Designing a minibinder against endolysin

The target is an endolysin with this sequence: MRTSQRGIDLIKSFEGLRLSAYQDSVGVWTIGYGTTRGVTRYMTITVEQAERMLSNDIQRFEPELDRLAKVPLNQNQWDALMSFVYNLGAANLASSTLLKLLNKGDYQGAADQFPRWVNAGGKRLDGLVKRRAAERALFLEPLS

The starting minibinder is: MLTPEEREVLDRAIQWARERGDDRLIRALERVRRLFERPGFRVDEGLRKRLFLDIAVRYGVHVEQ

Computed backbone of the complex, before any changes:
Amino acid sequence: MRTSQRGIDLIKSFEGLRLSAYQDSVGVWTIGYGTTRGVTRYMTITVEQAERMLSNDIQRFEPELDRLAKVPLNQNQWDALMSFVYNLGAANLASSTLLKLLNKGDYQGAADQFPRWVNAGGKRLDGLVKRRAAERALFLEPLS
Amino acid sequence: MLTPEEREVLDRAIQWARERGDDRLIRALERVRRLFERPGFRVDEGLRKRLFLDIAVRYGVHVEQ
Repeated sequence: MRTSQRGIDLIKSFEGLRLSAYQDSVGVWTIGYGTTRGVTRYMTITVEQAERMLSNDIQRFEPELDRLAKVPLNQNQWDALMSFVYNLGAANLASSTLLKLLNKGDYQGAADQFPRWVNAGGKRLDGLVKRRAAERALFLEPLS
Repeated sequence: MLTPEEREVLDRAIQWARERGDDRLIRALERVRRLFERPGFRVDEGLRKRLFLDIAVRYGVHVEQ
């Protein structure tokens, strides 16, 4: 399955946009919505380029979600889980109680696990609380 | 010297970077490990705490409650 524009927009809302290359806290050149591949000092991009880079980055993770989820996903559930995987990585999803419940067909139980992923570095972070809440809401939203 | 917690943050961030095929990030994280493991290396504790928090947040080192 492919991530919809709604799923891409959800990821964009939490990743931030930079059109000029910058170094992160460990010195890695970064641009766009968090792309590091092929980024050099003084690189600049357009918004359209940043969106293509993000779309390409998301597409590299879609096979991981296909592999991990053993039950049917609707588009909203797919998009929510892709935001989760983009943020936290496939290994975190693979070992999670969220995925275990999902693969038992317990979609509501899986949705209730999103709020448990709000800590980094031993601290509860408001940005993660907001992101997990948005992902859970999308996961639970019925298709129109 | 790295604390056990800080070592785990780096190990998990490196795994996150491997999933992305991000060799530059892997090398940068390994450089941080080597720096903090050097005998006599010292850094302001506030900067140290901020660095490891940034690594955890940025590179997928989150904890299921």

Every structure and binding effect described here is a computational prediction, not a laboratory measurement.

With the swap G60T, affinity for the target will probably decrease. G60 sits in the binder's tail loop, where its backbone hydrogen-bonds to the target's N92, and with threonine there the model cannot settle on a binding position. The loop may need glycine's small size or its unusual backbone freedom.

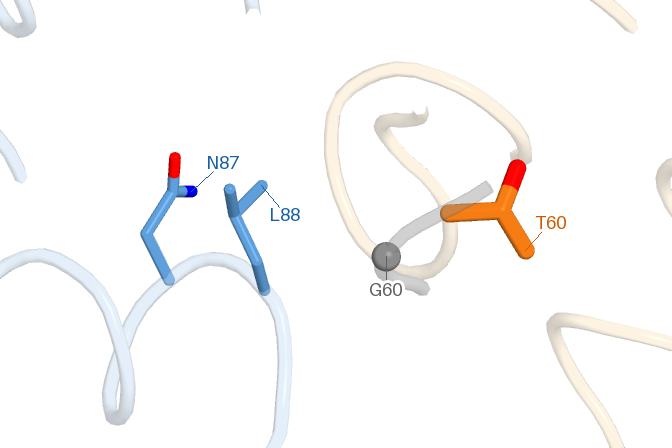
G60T near the target's N87 and L88, with the old side chain in gray, the new one in orange and target residues in blue. Throughout, dashed lines are the polar contacts of just the one model drawn; the text counts only contacts that most of the models share.

Consider Y59L, which is predicted to worsen binding. Y59, in the binder's third helix, hydrogen-bonds to the target's D24. Leucine has no hydroxyl to offer that carboxylate, which may be why this candidate has no reliable docked structure. The starting design remains the parent.

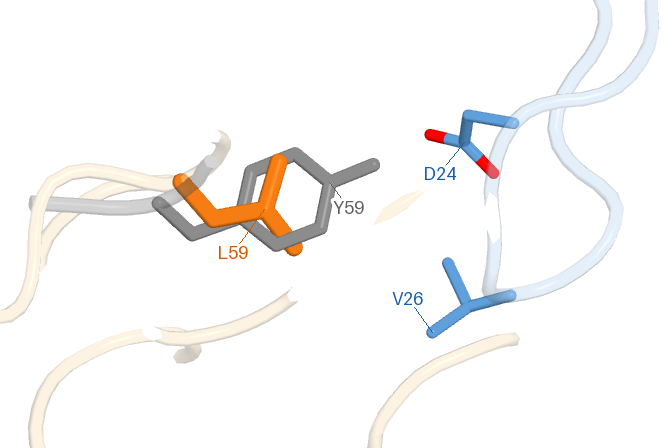
Y59L with the target's D24 and V26.

Predicted affinity after W16Y/L25A is greatly improved, and this candidate becomes the parent. In the first helix, tyrosine keeps the hydrogen bond tryptophan made to the backbone of the target's N87, and also rests against L88 and G89. In the second helix, L25 lay against the target's V28, which alanine only grazes. One swap adds contact and the other removes it, and this candidate alone cannot say which helps.

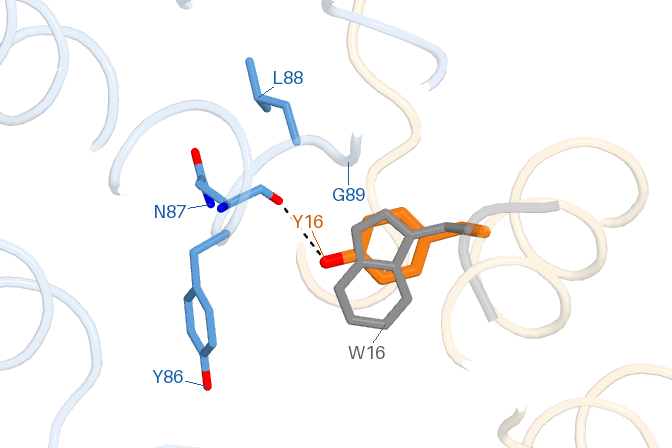
W16Y with the target's Y86, N87, L88 and G89.

With H62F, affinity will probably increase. In the tail loop, histidine sat against the target's L88, A120 and L128 and hydrogen-bonded to the N119 backbone. Phenylalanine gives up that bond, keeps the packing and adds N87, so a nonpolar ring plausibly suits this largely greasy patch. The binder's L53 replaces A56 against the target's A120, while Y16 loses its bond to N87. H62F is carried forward.

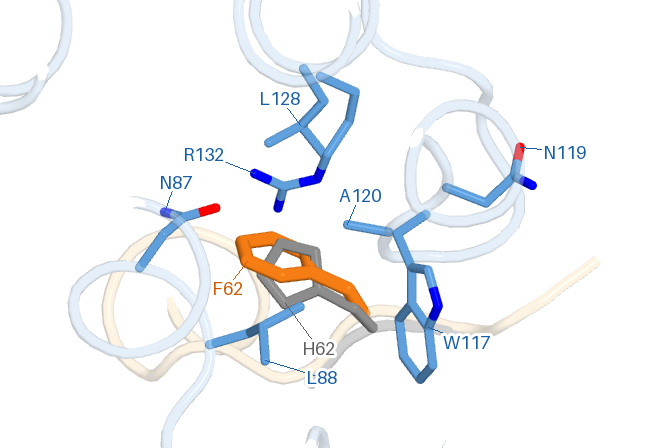
H62F among the target's N87, L88, W117, N119, A120, L128 and R132.

Consider R24K, which is expected to leave binding about where it is. From the second helix, the binder's R24 hydrogen-bonds to the backbone of the target's T36 and V39. Lysine holds only V39, suggesting that a long, positive side chain can do without the T36 bond. The parent keeps arginine.

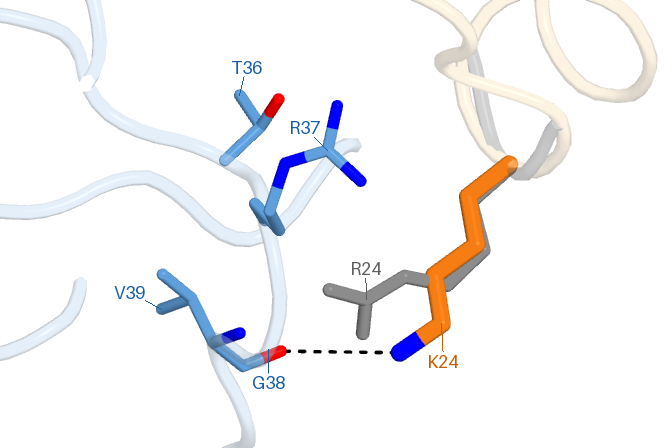
R24K beside the target's T36, R37, G38 and V39.

Modelled affinity after D54E is essentially unchanged. D54, in the third helix, leans on the target's S25. The longer glutamate hardly reaches that serine, while the binder's R58 picks up packing against the target's D24. These shifts may offset each other, and the swap is not kept.

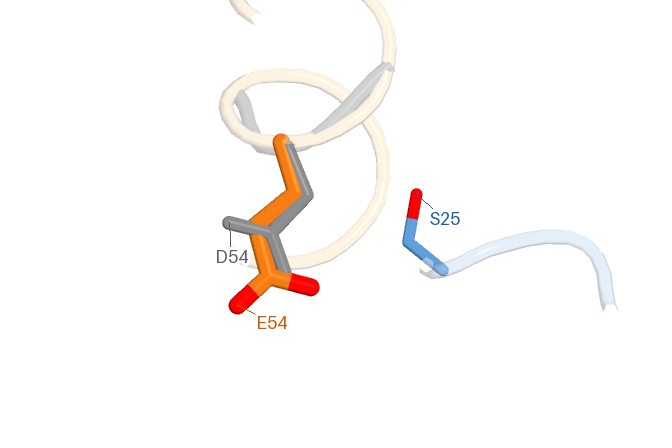
D54E next to the target's S25.

With A25L/Q65E, affinity will probably fall sharply. Leucine restores the second helix's contact with the target's V28. At the binder's last residue, glutamate keeps the backbone pairing with the target's R116 and lies against it, but loses another hydrogen bond that glutamine's backbone made there. Elsewhere, the binder's L29 leaves the target's V26, L53 leaves A120, and R58 loses its bond to G34. Leucine may be nudging the helices out of place, though the two swaps cannot be separated here.

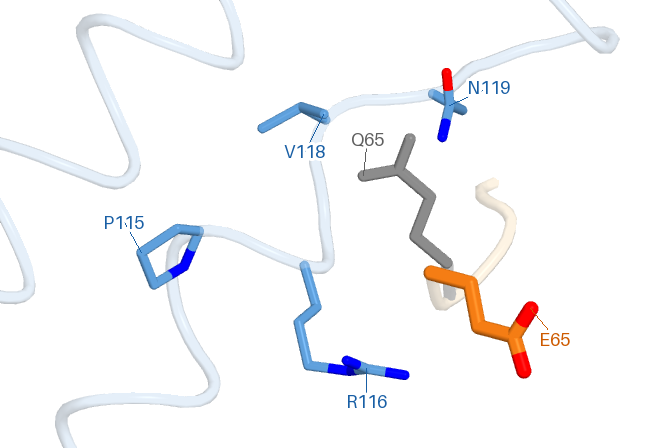
Q65E with the target's P115, R116, V118 and N119.

Consider F62K, which is predicted to make little difference. Lysine gives up phenylalanine's contact with the target's A120 but still lies along L88 and L128, and it hydrogen-bonds to the N87 backbone. A ring is evidently optional: lysine's hydrocarbon stem may cover the greasy surface while its tip finds a polar partner. F62 stays in the parent.

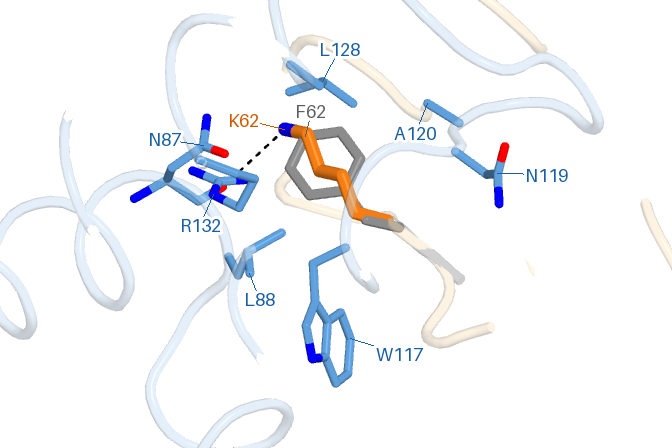
F62K among the target's N87, L88, W117, N119, A120, L128 and R132.

Predicted affinity after G60I/F62L is greatly reduced. No dependable binding position emerges, so neither G60's bond to the target's N92 nor F62's packing around L88 has a clear counterpart. Isoleucine branches close to the backbone, as threonine does, which makes position 60 a natural suspect, but leucine at 62 may contribute too.

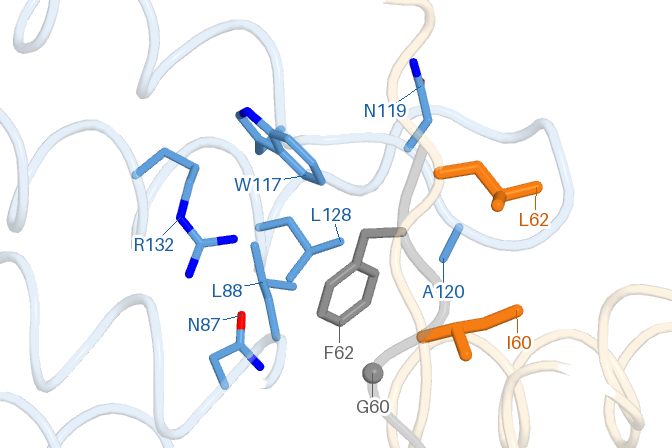
G60I/F62L with the target's N87, L88, W117, N119, A120, L128 and R132.

With R20N/R58L, affinity will probably drop. R20, in the first helix, lay against the target's F61 and hydrogen-bonded to the Y86 backbone, whereas the shorter asparagine finds no lasting partner. R58, in the third helix, formed a salt bridge with the target's D24 and bonded to the G34 backbone, whereas leucine merely touches D24. The binder's E19 also loses its hold on the target's A90 and A91. The loss of either arginine could be responsible.

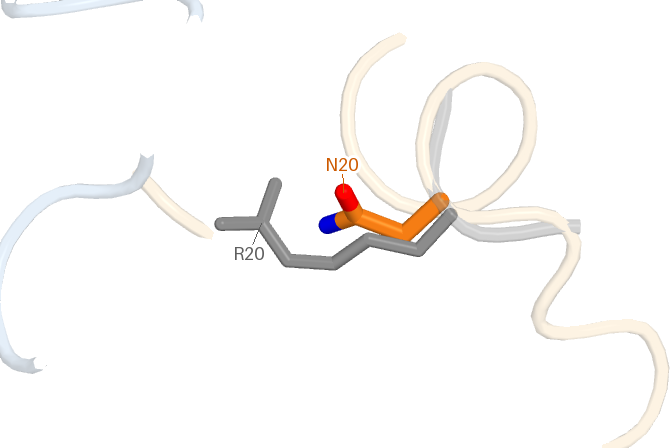
R20N with the old binder laid onto the new pose, where no target residue is close enough to be drawn.

Consider A56L, which is expected to weaken binding severely. A56, in the third helix, only brushes the target's A120 and G121. Leucine presses against both, and the binder's Y16 regains its bond to the target's N87, so the contacts alone don't explain the loss. Perhaps the extra bulk strains the fit against this target loop.

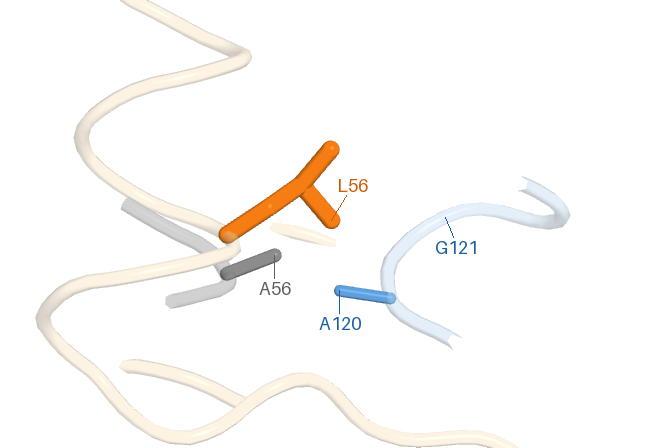
A56L facing the target's A120 and G121.

Modelled affinity after E19M is reduced. From the first helix, E19 rests on the target's G89 and A90 and hydrogen-bonds to the backbone of A90 and A91. These alanines begin a helix, where exposed backbone NH groups welcome a carboxylate. Methionine touches only A91, and the binder's R20 loses its bond to the target's Y86. The swap seems to give up hydrogen bonds for too little in return.

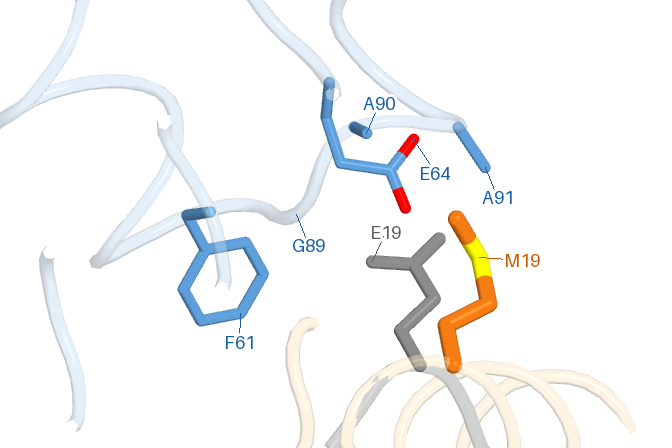
E19M with the target's F61, E64, G89, A90 and A91.

With L51A/R58P, affinity will probably decrease a great deal, and the model offers no trustworthy complex. Both swaps fall in the third helix. Alanine trims the side chain that rested on the target's S25, while proline removes the charge that paired with the target's D24 and the group that bonded to G34. Proline also tends to break helices, although neither swap can be blamed alone.

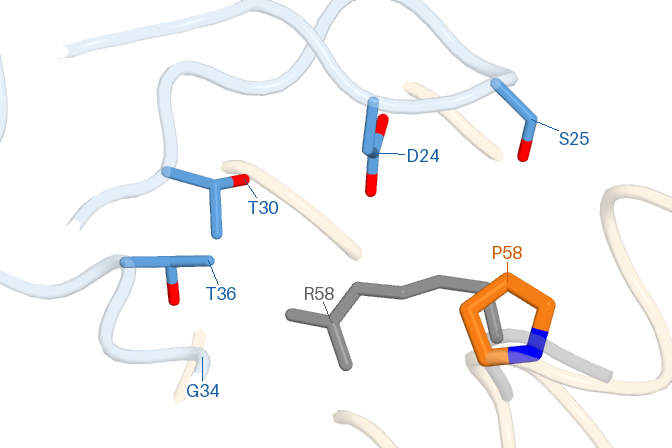
R58P near the target's D24, S25, T30, G34 and T36.

Consider E19F, which is predicted to leave binding roughly alone. Like methionine, phenylalanine forfeits glutamate's hydrogen bonds, and the binder's R20 again loses its bond to the target's Y86. The ring, however, spreads over the target's F61, E64, V85, G89 and A90. That broad packing may make up for the missing bonds where methionine's slight contact could not. The parent retains E19.

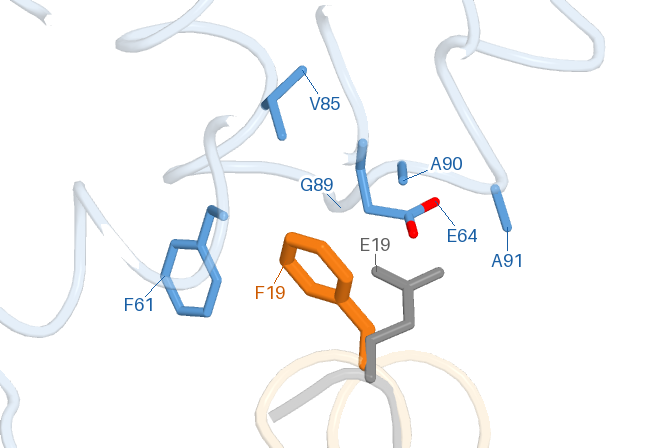
E19F among the target's F61, E64, V85, G89, A90 and A91.

Predicted affinity after R12Y is much reduced. R12 reaches from the first helix to hydrogen-bond with the target's N92, and tyrosine keeps no steady hold on the target. A rigid ring probably cannot place its polar group where flexible arginine can.

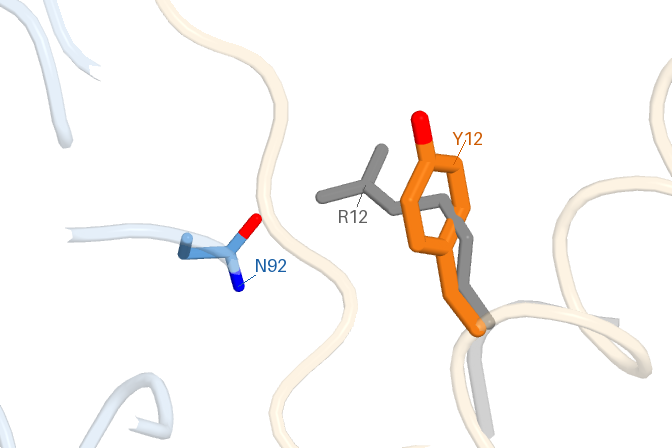
R12Y and the target's N92.

With A56F, affinity will probably decline steeply. Where alanine sat lightly by the target's A120 and G121, phenylalanine leaves the binder without a credible docked position. Taken with the leucine result, this suggests there is little room at position 56.

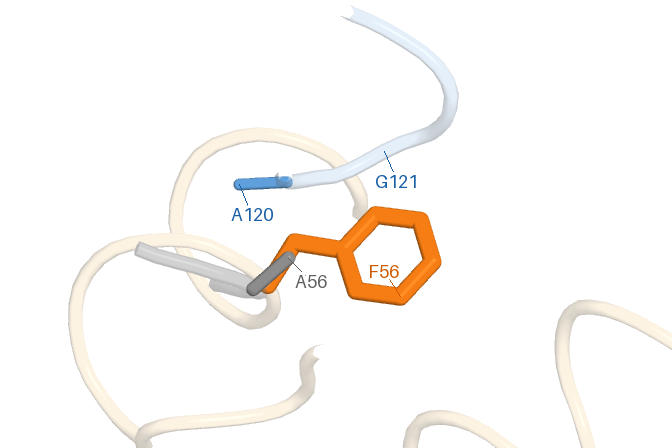
A56F facing the target's A120 and G121.

Consider R12H, which is expected to worsen binding, though less than tyrosine did. Histidine just skims the target's N92 and loses arginine's hydrogen bond to it. New packing between the binder's R20 and the target's Y86 apparently does not compensate. Position 12 seems to call for a long, flexible hydrogen-bond donor.

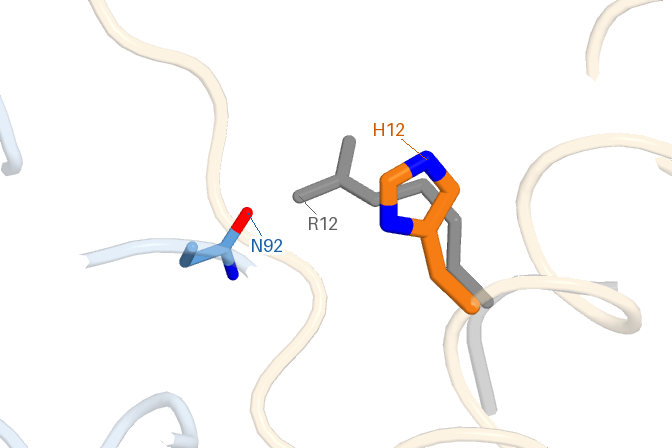
R12H and the target's N92.

Modelled affinity after V57D/E64T is greatly reduced. In the third helix, V57 lightly touched the target's A120 and L125, and aspartate now sets a charge against the nonpolar L125. In the tail, threonine keeps the contact that the binder's E64 made with the target's W117, but loses its hydrogen bonds to T97. Either change could be costly, and the return of the bond from the binder's Y16 to the target's N87 does not rescue the candidate.

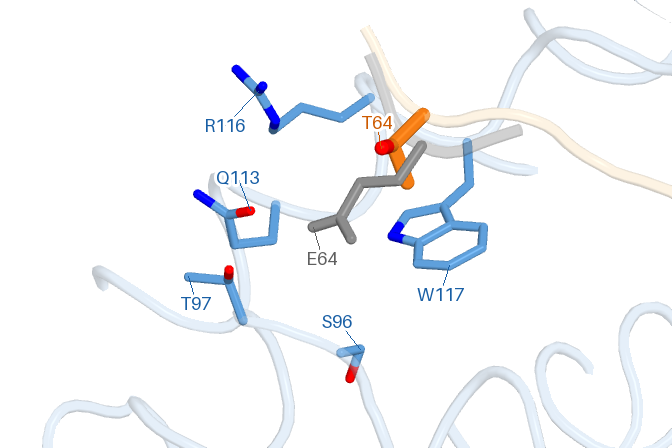
E64T with the target's S96, T97, Q113, R116 and W117.

With Y16W, affinity will probably increase, and the swap is kept. In this parent, the first helix's Y16 rests on the target's L88 without bonding to N87. Tryptophan keeps that packing and restores the hydrogen bond to the N87 backbone, perhaps because its larger ring is better shaped to do both. Since this undoes half of W16Y/L25A, it points to L25A as the likely source of that earlier gain.

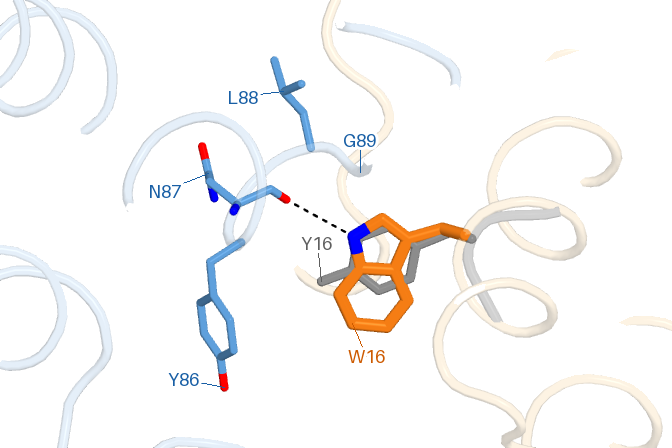
Y16W with the target's Y86, N87, L88 and G89.

That candidate is the best overall. It differs from the start only by L25A/H62F, has a confidently modelled interface, and is predicted to bind far better.

Its sequence is: MLTPEEREVLDRAIQWARERGDDRAIRALERVRRLFERPGFRVDEGLRKRLFLDIAVRYGVFVEQ

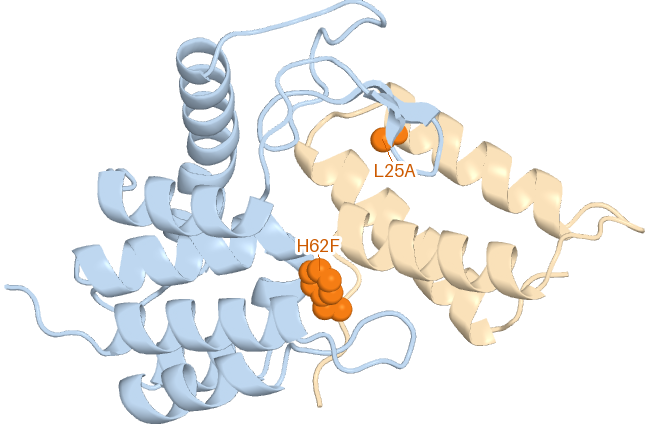
The whole final complex, with the target in pale blue, the binder in pale orange and the side chains that differ from the start as orange spheres.

For this target, the predictions favor a first helix with arginine at 12 to reach the target's N92 and tryptophan at 16 to engage N87 and L88. Position 19 does best with either glutamate, bonding to the target's A90 and A91 backbone, or phenylalanine, packing broadly nearby. In the second helix, arginine or lysine serves at 24, and alanine appears preferable to leucine at 25.

In the third helix, they favor tyrosine at 59 against the target's D24 and a small residue at 56 beside A120 and G121, while 54 accepts either acid. The tail does best with glycine at 60 and with phenylalanine or lysine at 62, covering the target's L88 and L128. The binder's R20, L51, V57, R58, E64 and Q65 are worth keeping too, although each was changed only alongside another swap. The swaps that the predictions most clearly discourage are tyrosine or histidine at 12, methionine at 19, bulk at 56, leucine at 59 and a branched side chain at 60.